Engineer: Which surface does the binder cover on this target, an Imm50 family immunity protein from Rhodococcus?

The target sequence is: MSWMDVLLDNRALRAVFGEVDPSLDDVDIHEVRLERDGGSLFLRLDLAEFPAVPPKKWVAQEANTVQIELELSSIHSLSIEGWGTERGARLGIQRNSNGLIELTCLNVPTITATGEWLSLRMMRAHKSLAR

The starting design, a 91-residue minibinder, is: MRYRLDRAFLERLRALMRELNGDDDDPDPRPRLKTRYRRPGDERPITNELASDVDIEHVLRVMLERTGVSVEVFVLDPRRGEWVDAGVVEP

Modelled complex:
Amino acid sequence: MSWMDVLLDNRALRAVFGEVDPSLDDVDIHEVRLERDGGSLFLRLDLAEFPAVPPKKWVAQEANTVQIELELSSIHSLSIEGWGTERGARLGIQRNSNGLIELTCLNVPTITATGEWLSLRMMRAHKSLAR
Amino acid sequence: MRYRLDRAFLERLRALMRELNGDDDDPDPRPRLKTRYRRPGDERPITNELASDVDIEHVLRVMLERTGVSVEVFVLDPRRGEWVDAGVVEP
């Protein structure tokens, strides 16, 4: 199934991407943040794909990149290894047989986490010169 | 104030959201809703900040079913930068 089905609510992403699920195989992670309240892990990242029919506001901004922030809350386990300036991470998100959400990153950083809720905290677009 | 998750509560919640945030359906999902709950024995609450266009009925139903505890609901007043208490929903 789609990683977007794991979100508490994926309607904001669906409104932008339609029936296409943006790939998590080559994302640029800008920030990994831990908050003690709620036991949350936040990932702020650029998606590899831009919607085929973007919102008018994004066209007016001449945006070419979608940035999102995901929150995995009520963390049960967490491991983070490595950090650097390299681009391109492979992020995996799925619900396991216990009903917990498993979030993995297989590159730098290497992340393994489990939590109870995954939510979209922010979605915005910008113009990246690397494109 | 305590509520059941029902039509009347959802209508009140949506009216409050409209009052504070208007009818903007901008796809930029700045958080406009917050849920907060605490399991017995936990020192810290669990908080989730959600966009105004979230399916809040579905979210609350899932939270109540999975946690078995009451869930506090807040709506952001963007003019004050404060979370307005919209009530507590009972399981």

Analyst: The modelled site spans several strands and nearby loops and helices, mixing hydrophobic and charged side chains. The starting design has no reliable placement on it. All structures and binding effects here are predicted from computer-generated interfaces, not measured.

Engineer: What's the verdict on P31->D?

Analyst: Neutral, with predicted binding about the same. The binder finds no convincing position with either proline or aspartate in this loop, so there are no contacts to compare. The starting sequence remains the working design.

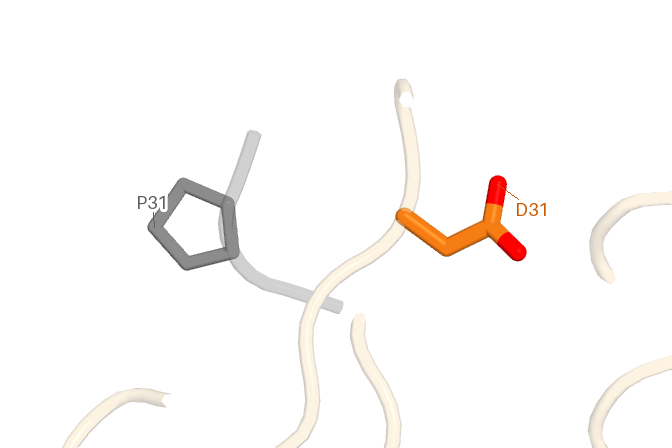
P31->D, with the old binder laid onto the new pose, the old side chain gray and the new one orange; target residues, blue in close-ups, are too distant to draw. These views use one predicted model apiece and draw its polar contacts as dashes; the text counts only contacts that most of the models share.

Engineer: Could you say whether A51->L is favourable for binding?

Analyst: Yes, the predicted gain is large. The binder now has a defined placement, with its loop residue L51 resting against target L120 and R121. Leucine probably reaches hydrophobic surface that alanine cannot, including the carbon stretch of the arginine side chain. This variant becomes the working design.

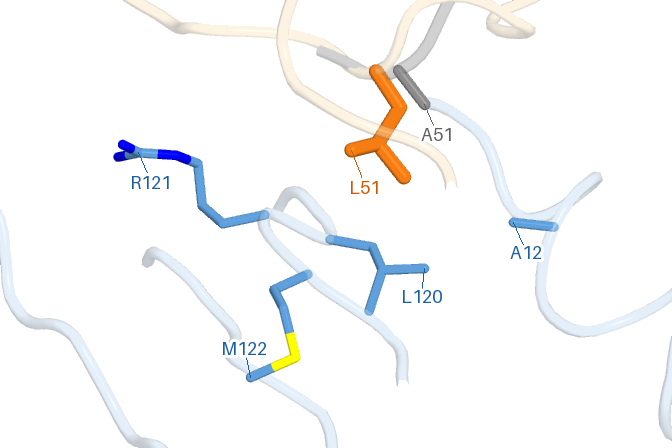
A51->L, with target A12, L120, R121 and M122.

Engineer: Is L51->F/R66->P deleterious to binding?

Analyst: Yes, it is predicted to be severely deleterious. Binder L51 lies against target L120 and R121, while binder R66, in the second helix, touches target W117 near the like-charged R95. The variant has no dependable placement. Phenylalanine may fit poorly, or proline may disrupt the helix, but the effects cannot be separated. Neither is kept.

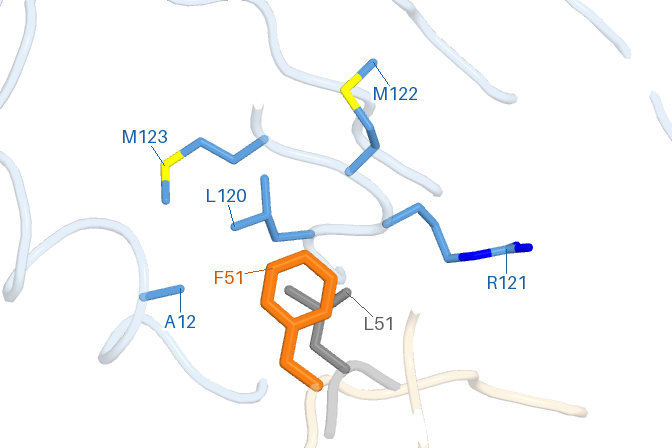
L51->F, with target A12, L120, R121, M122 and M123.

Engineer: Gain, loss or no change from N48->W?

Analyst: A large predicted loss. N48, on the binder's second strand, hydrogen-bonds to target S73. With tryptophan the docking becomes uncertain, suggesting that its double ring is too bulky here. The working design keeps asparagine.

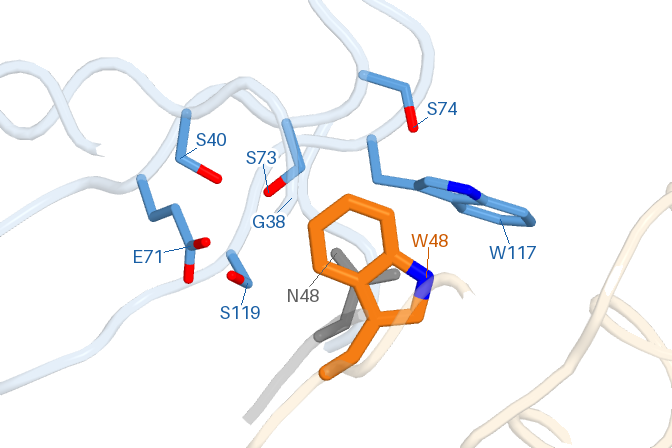
N48->W, with target residues including E71, S73, W117 and S119.

Engineer: Weaker or stronger: the binder with I46->M/L51->V?

Analyst: Weaker, by prediction. On the binder's second strand, I46 contacts target S74, and methionine extends that to G38 and S73. Binder V51 still meets target L120 and R121, and binder P29 picks up target M123. The added contacts don't explain the decline, though the shorter valine may fill its space less well. Both substitutions are dropped.

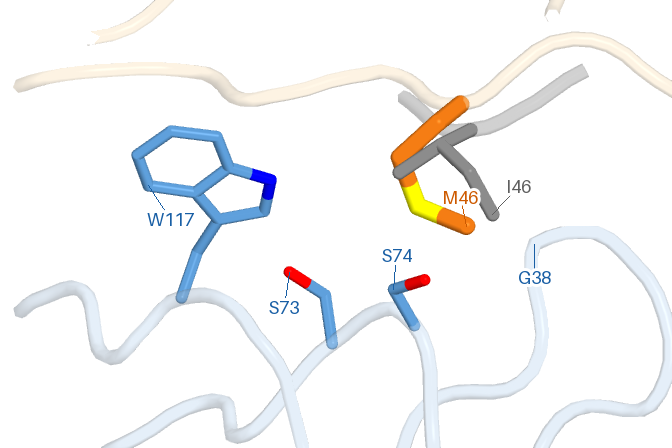
I46->M, with target G38, S73, S74 and W117.

Engineer: Describe the change in predicted affinity from L51->I/D55->F.

Analyst: Predicted affinity falls sharply. Binder loop residue D55 has a backbone hydrogen bond to target D9 and leans on target R11, while binder L51 covers target L120 and R121. The variant has no settled position. Losing a negative charge beside arginine could be responsible, as could isoleucine's branching close to the backbone. The working design stands.

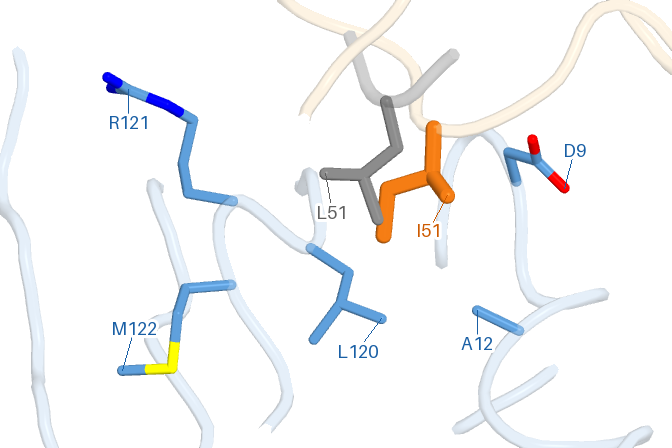
L51->I, with target D9, A12, L120, R121 and M122.

Engineer: What's the verdict on T47->S/V54->A?

Analyst: Favourable: predicted binding improves. Binder strand position 47 only grazes target E71 and S73 with either side chain, and binder loop position 54 stays against target D9. Both side chains shrink, but their contacts offer no clear reason for the gain. The pair enters the working design.

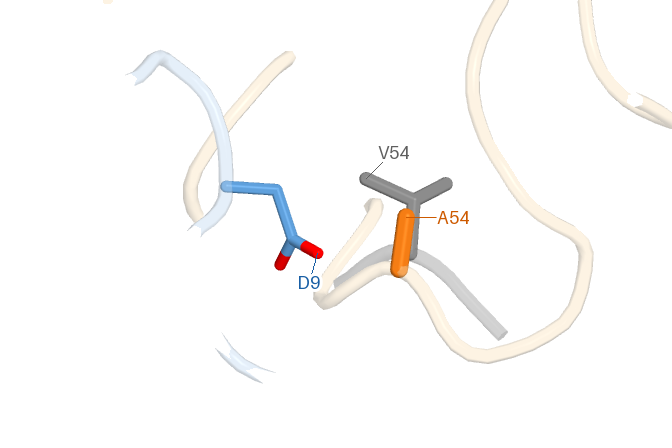
V54->A, with target D9.

Engineer: Could you say whether I46->V is a favourable change?

Analyst: No, it is predicted to be unfavourable. Valine, one carbon smaller, still touches target S74. Elsewhere, binder R44 gains a hydrogen bond to the backbone of target R36 and binder L51 gains contact with target R121, but binder L50 loses target L8. That lost hydrophobic contact may outweigh the additions. Isoleucine stays.

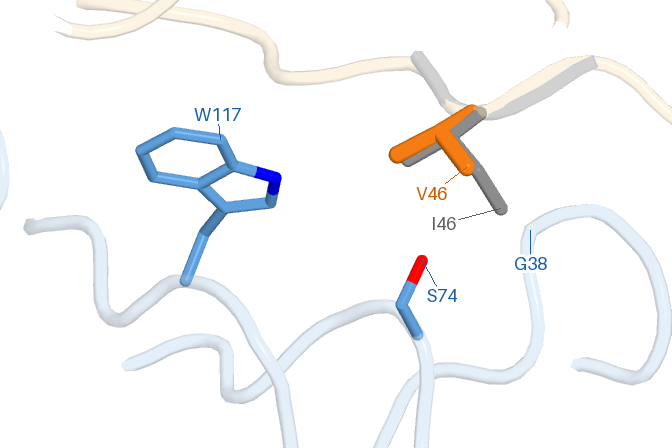
I46->V, with target G38, S74 and W117.

Engineer: Is P27->Q deleterious?

Analyst: No, the prediction is neutral. Proline in this binder loop rests on target P55 and K57, whereas glutamine makes no consistent contact. That packing seems to contribute little. The working design is unchanged.

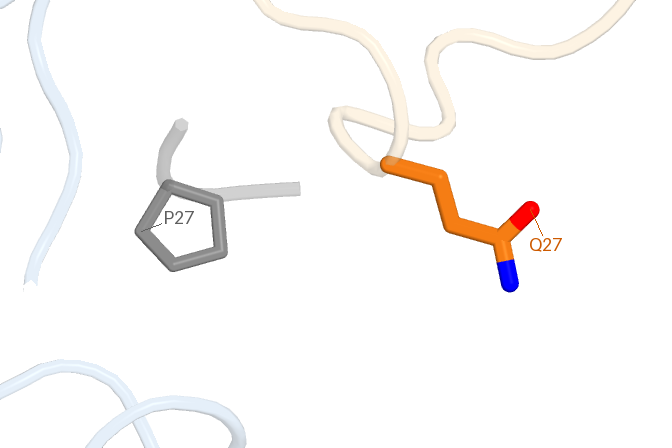
P27->Q, with the old binder laid onto the new pose and no target residue close enough to draw.

Engineer: Gain, loss or no change from D26->A?

Analyst: Essentially no predicted change. Binder loop residue D26 forms a salt bridge with target K57, which alanine hardly reaches. Salt bridges often yield little net benefit because water also stabilises the separate charges, and that may apply here. D26 is retained.

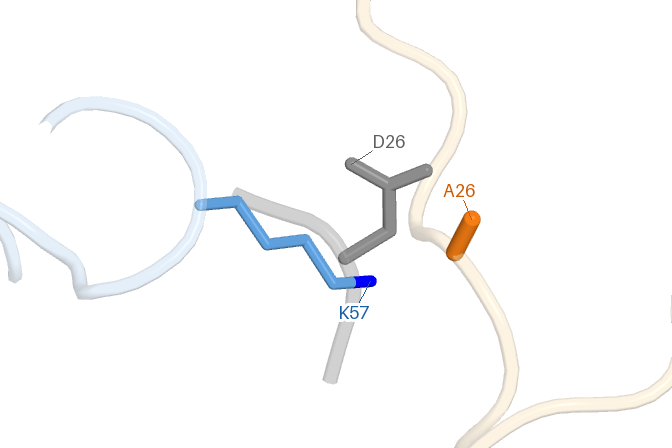
D26->A, with target K57.

Engineer: Weaker or stronger with D26->Q/L50->S?

Analyst: Much weaker, as modelled. Binder D26 pairs with target K57 and binder strand residue L50 sits against target L8, but the variant cannot be placed reliably. Since alanine is tolerated at 26, the likelier cause is the exchange of a hydrophobic leucine for a small polar serine. Neither substitution carries forward.

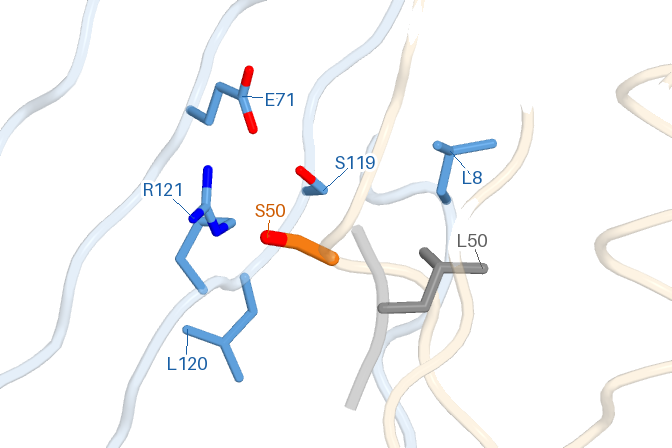
L50->S, with the variant laid onto the earlier design's pose, beside target L8, E71, S119, L120 and R121.

Engineer: Describe the change in predicted affinity from N48->S.

Analyst: Predicted affinity falls steeply. In the working design, N48 hydrogen-bonds to target S73 and nestles against target L8 and W117. Serine loses the bond and only brushes the other two, so it appears too short. Binder L51 gains target R121 and binder D53 no longer sits close to the like-charged target D9, but these shifts don't compensate. The variant is set aside.

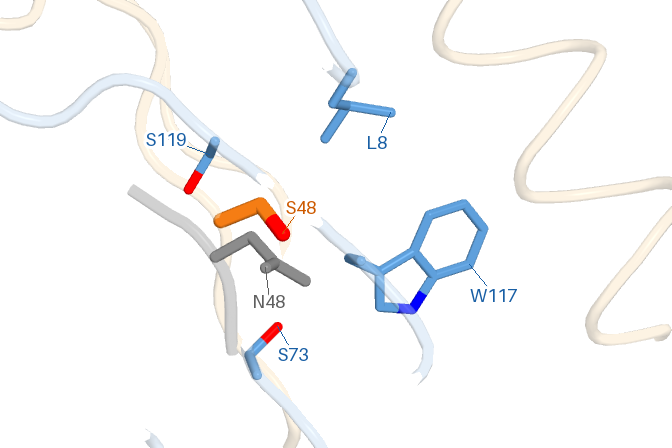
N48->S, with target L8, S73, W117 and S119.

Engineer: What's the verdict on Y37->F/R39->E?

Analyst: Unfavourable, with far weaker predicted binding. Y37, on the binder's first strand, lies against target W117 and hydrogen-bonds to it, while binder loop residue R39 forms a salt bridge with target E116. The variant has no trustworthy placement. Phenylalanine lacks the hydroxyl and glutamate would repel E116, so either could be responsible. Both original residues stay.

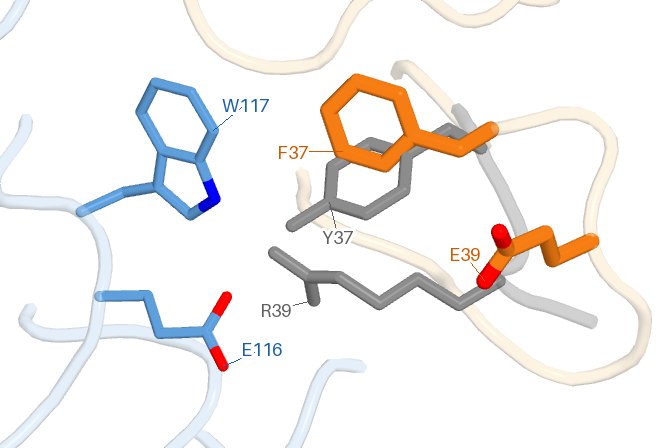
Y37->F/R39->E, with target E116 and W117.

Engineer: Could you say whether N48->W/D53->I is favourable?

Analyst: No, the prediction is strongly unfavourable. Binder N48 engages target L8, S73 and W117, and binder loop residue D53 sits near target D9. Isoleucine would remove that pairing of negative charges, yet no clear binding position emerges. Tryptophan is the likelier cause, given its earlier result alone. Neither is adopted.

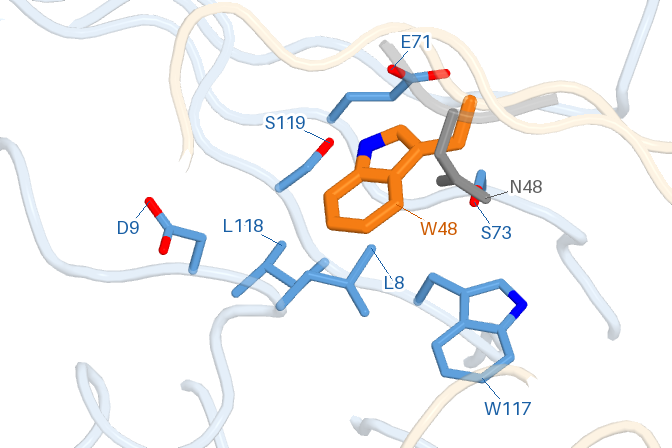
N48->W, with the variant laid onto the earlier design's pose, among target residues including L8, S73 and W117.

Engineer: Is N48->L/D53->Q deleterious?

Analyst: No, it is predicted to be advantageous. Binder L48 keeps contact with target W117, giving up target L8 and the S73 hydrogen bond. Binder Q53 just skims target D9 and R11, without aspartate's opposing effect of like charge. In the binder's second helix, V62 switches from target W117 to L8, M63 loses target L8, and T67 gains target W117. Binder D28 also forms a salt bridge with target K57. Leucine's fit against the aromatic ring and relief of repulsion may both help. This becomes the working design.

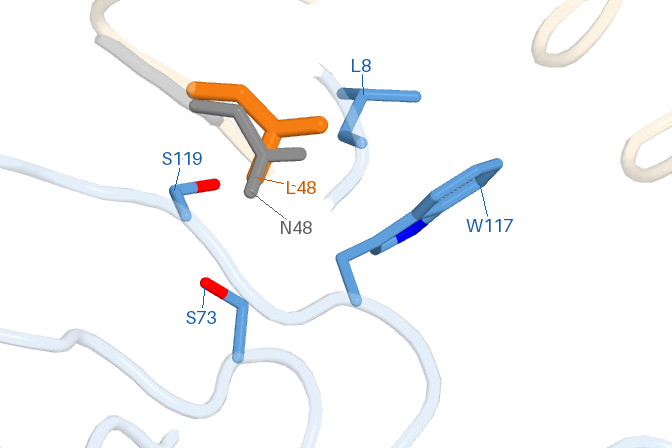
N48->L, with target L8, S73, W117 and S119.

Engineer: Gain, loss or no change from L48->M/M63->E?

Analyst: A large computed loss. Binder L48 and M63 both press against target W117, and the variant lacks a reliable placement. Burying glutamate's charge beside that ring is probably costly, though the more flexible methionine at 48 may contribute. The working design stands.

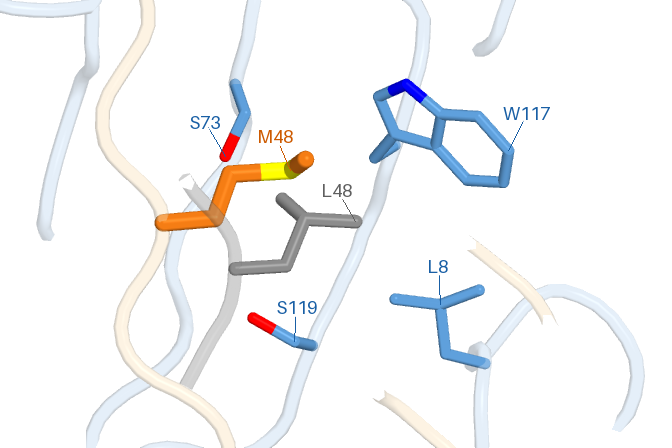
L48->M, with target L8, S73, W117 and S119.

Engineer: Weaker or stronger: the binder with S52->K?

Analyst: Stronger, by prediction. Neither side chain at this binder loop position contacts the target consistently, so the effect appears indirect. Binder R44 gains a salt bridge with target D37, and binder Q53 and M63 meet target A12 and L8, respectively. Meanwhile binder P27 and D28 lose target K57, and D28 loses its hydrogen bond to target W58. How lysine brings this about is unclear. It is kept.

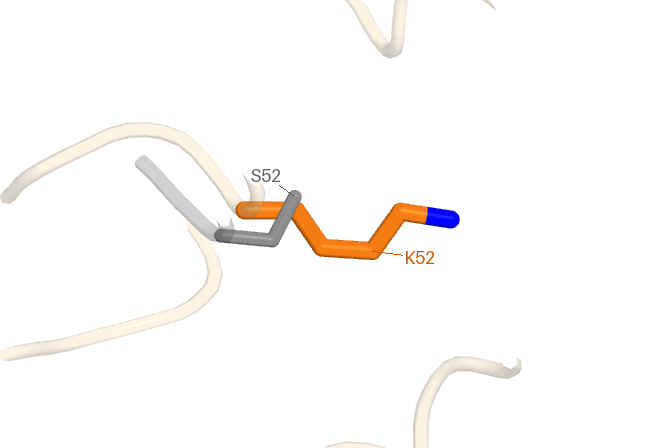
S52->K, with no target residue close enough to draw.

Engineer: Which design is best overall?

Analyst: The one carrying T47->S/N48->L/A51->L/S52->K/D53->Q/V54->A. Its predicted binding is far better than the starting design's, and its interface is modelled with confidence.

Its sequence is: MRYRLDRAFLERLRALMRELNGDDDDPDPRPRLKTRYRRPGDERPISLELLKQADIEHVLRVMLERTGVSVEVFVLDPRRGEWVDAGVVEP

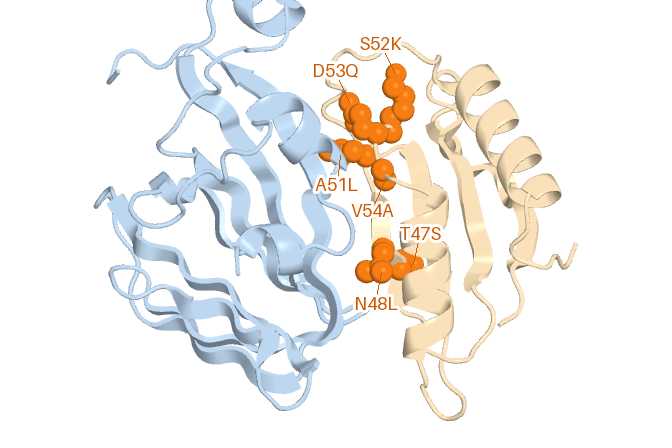
The whole final complex, with the target pale blue, the binder pale orange and side chains that differ from the start as orange spheres.

Engineer: What does this target want from a binder?

Analyst: The predictions favour a hydrophobic centre with well-matched side chain sizes. The clearest case is binder L51, against target L120, R121 and M122. On the adjoining binder strand, they favour L50 against target L8, L48 against target W117, and I46 against target G38 and S74. The binder's second helix adds V59, V62, M63 and T67 over target L8 and W117, and binder Y37 offers W117 both a ring and a hydrogen bond.

Around that centre, the modelled interface pairs opposite charges: binder R39 with target E116, binder R44 with target D37, binder E49 with target R121, and binder D55 with target R11. Near target D9, a neutral residue at binder 53 and a small one at 54 look suitable, though neither is tested alone. Binder D26 and P27 seem to matter little individually.

The predictions argue against tryptophan or serine at binder 48 and valine at 46. With less certainty, because the substitutions come in pairs, they also argue against replacing L51 or D55, making 50 polar, removing the hydroxyl at 37, placing an acid at 39 or 63, and putting proline in the helix at 66.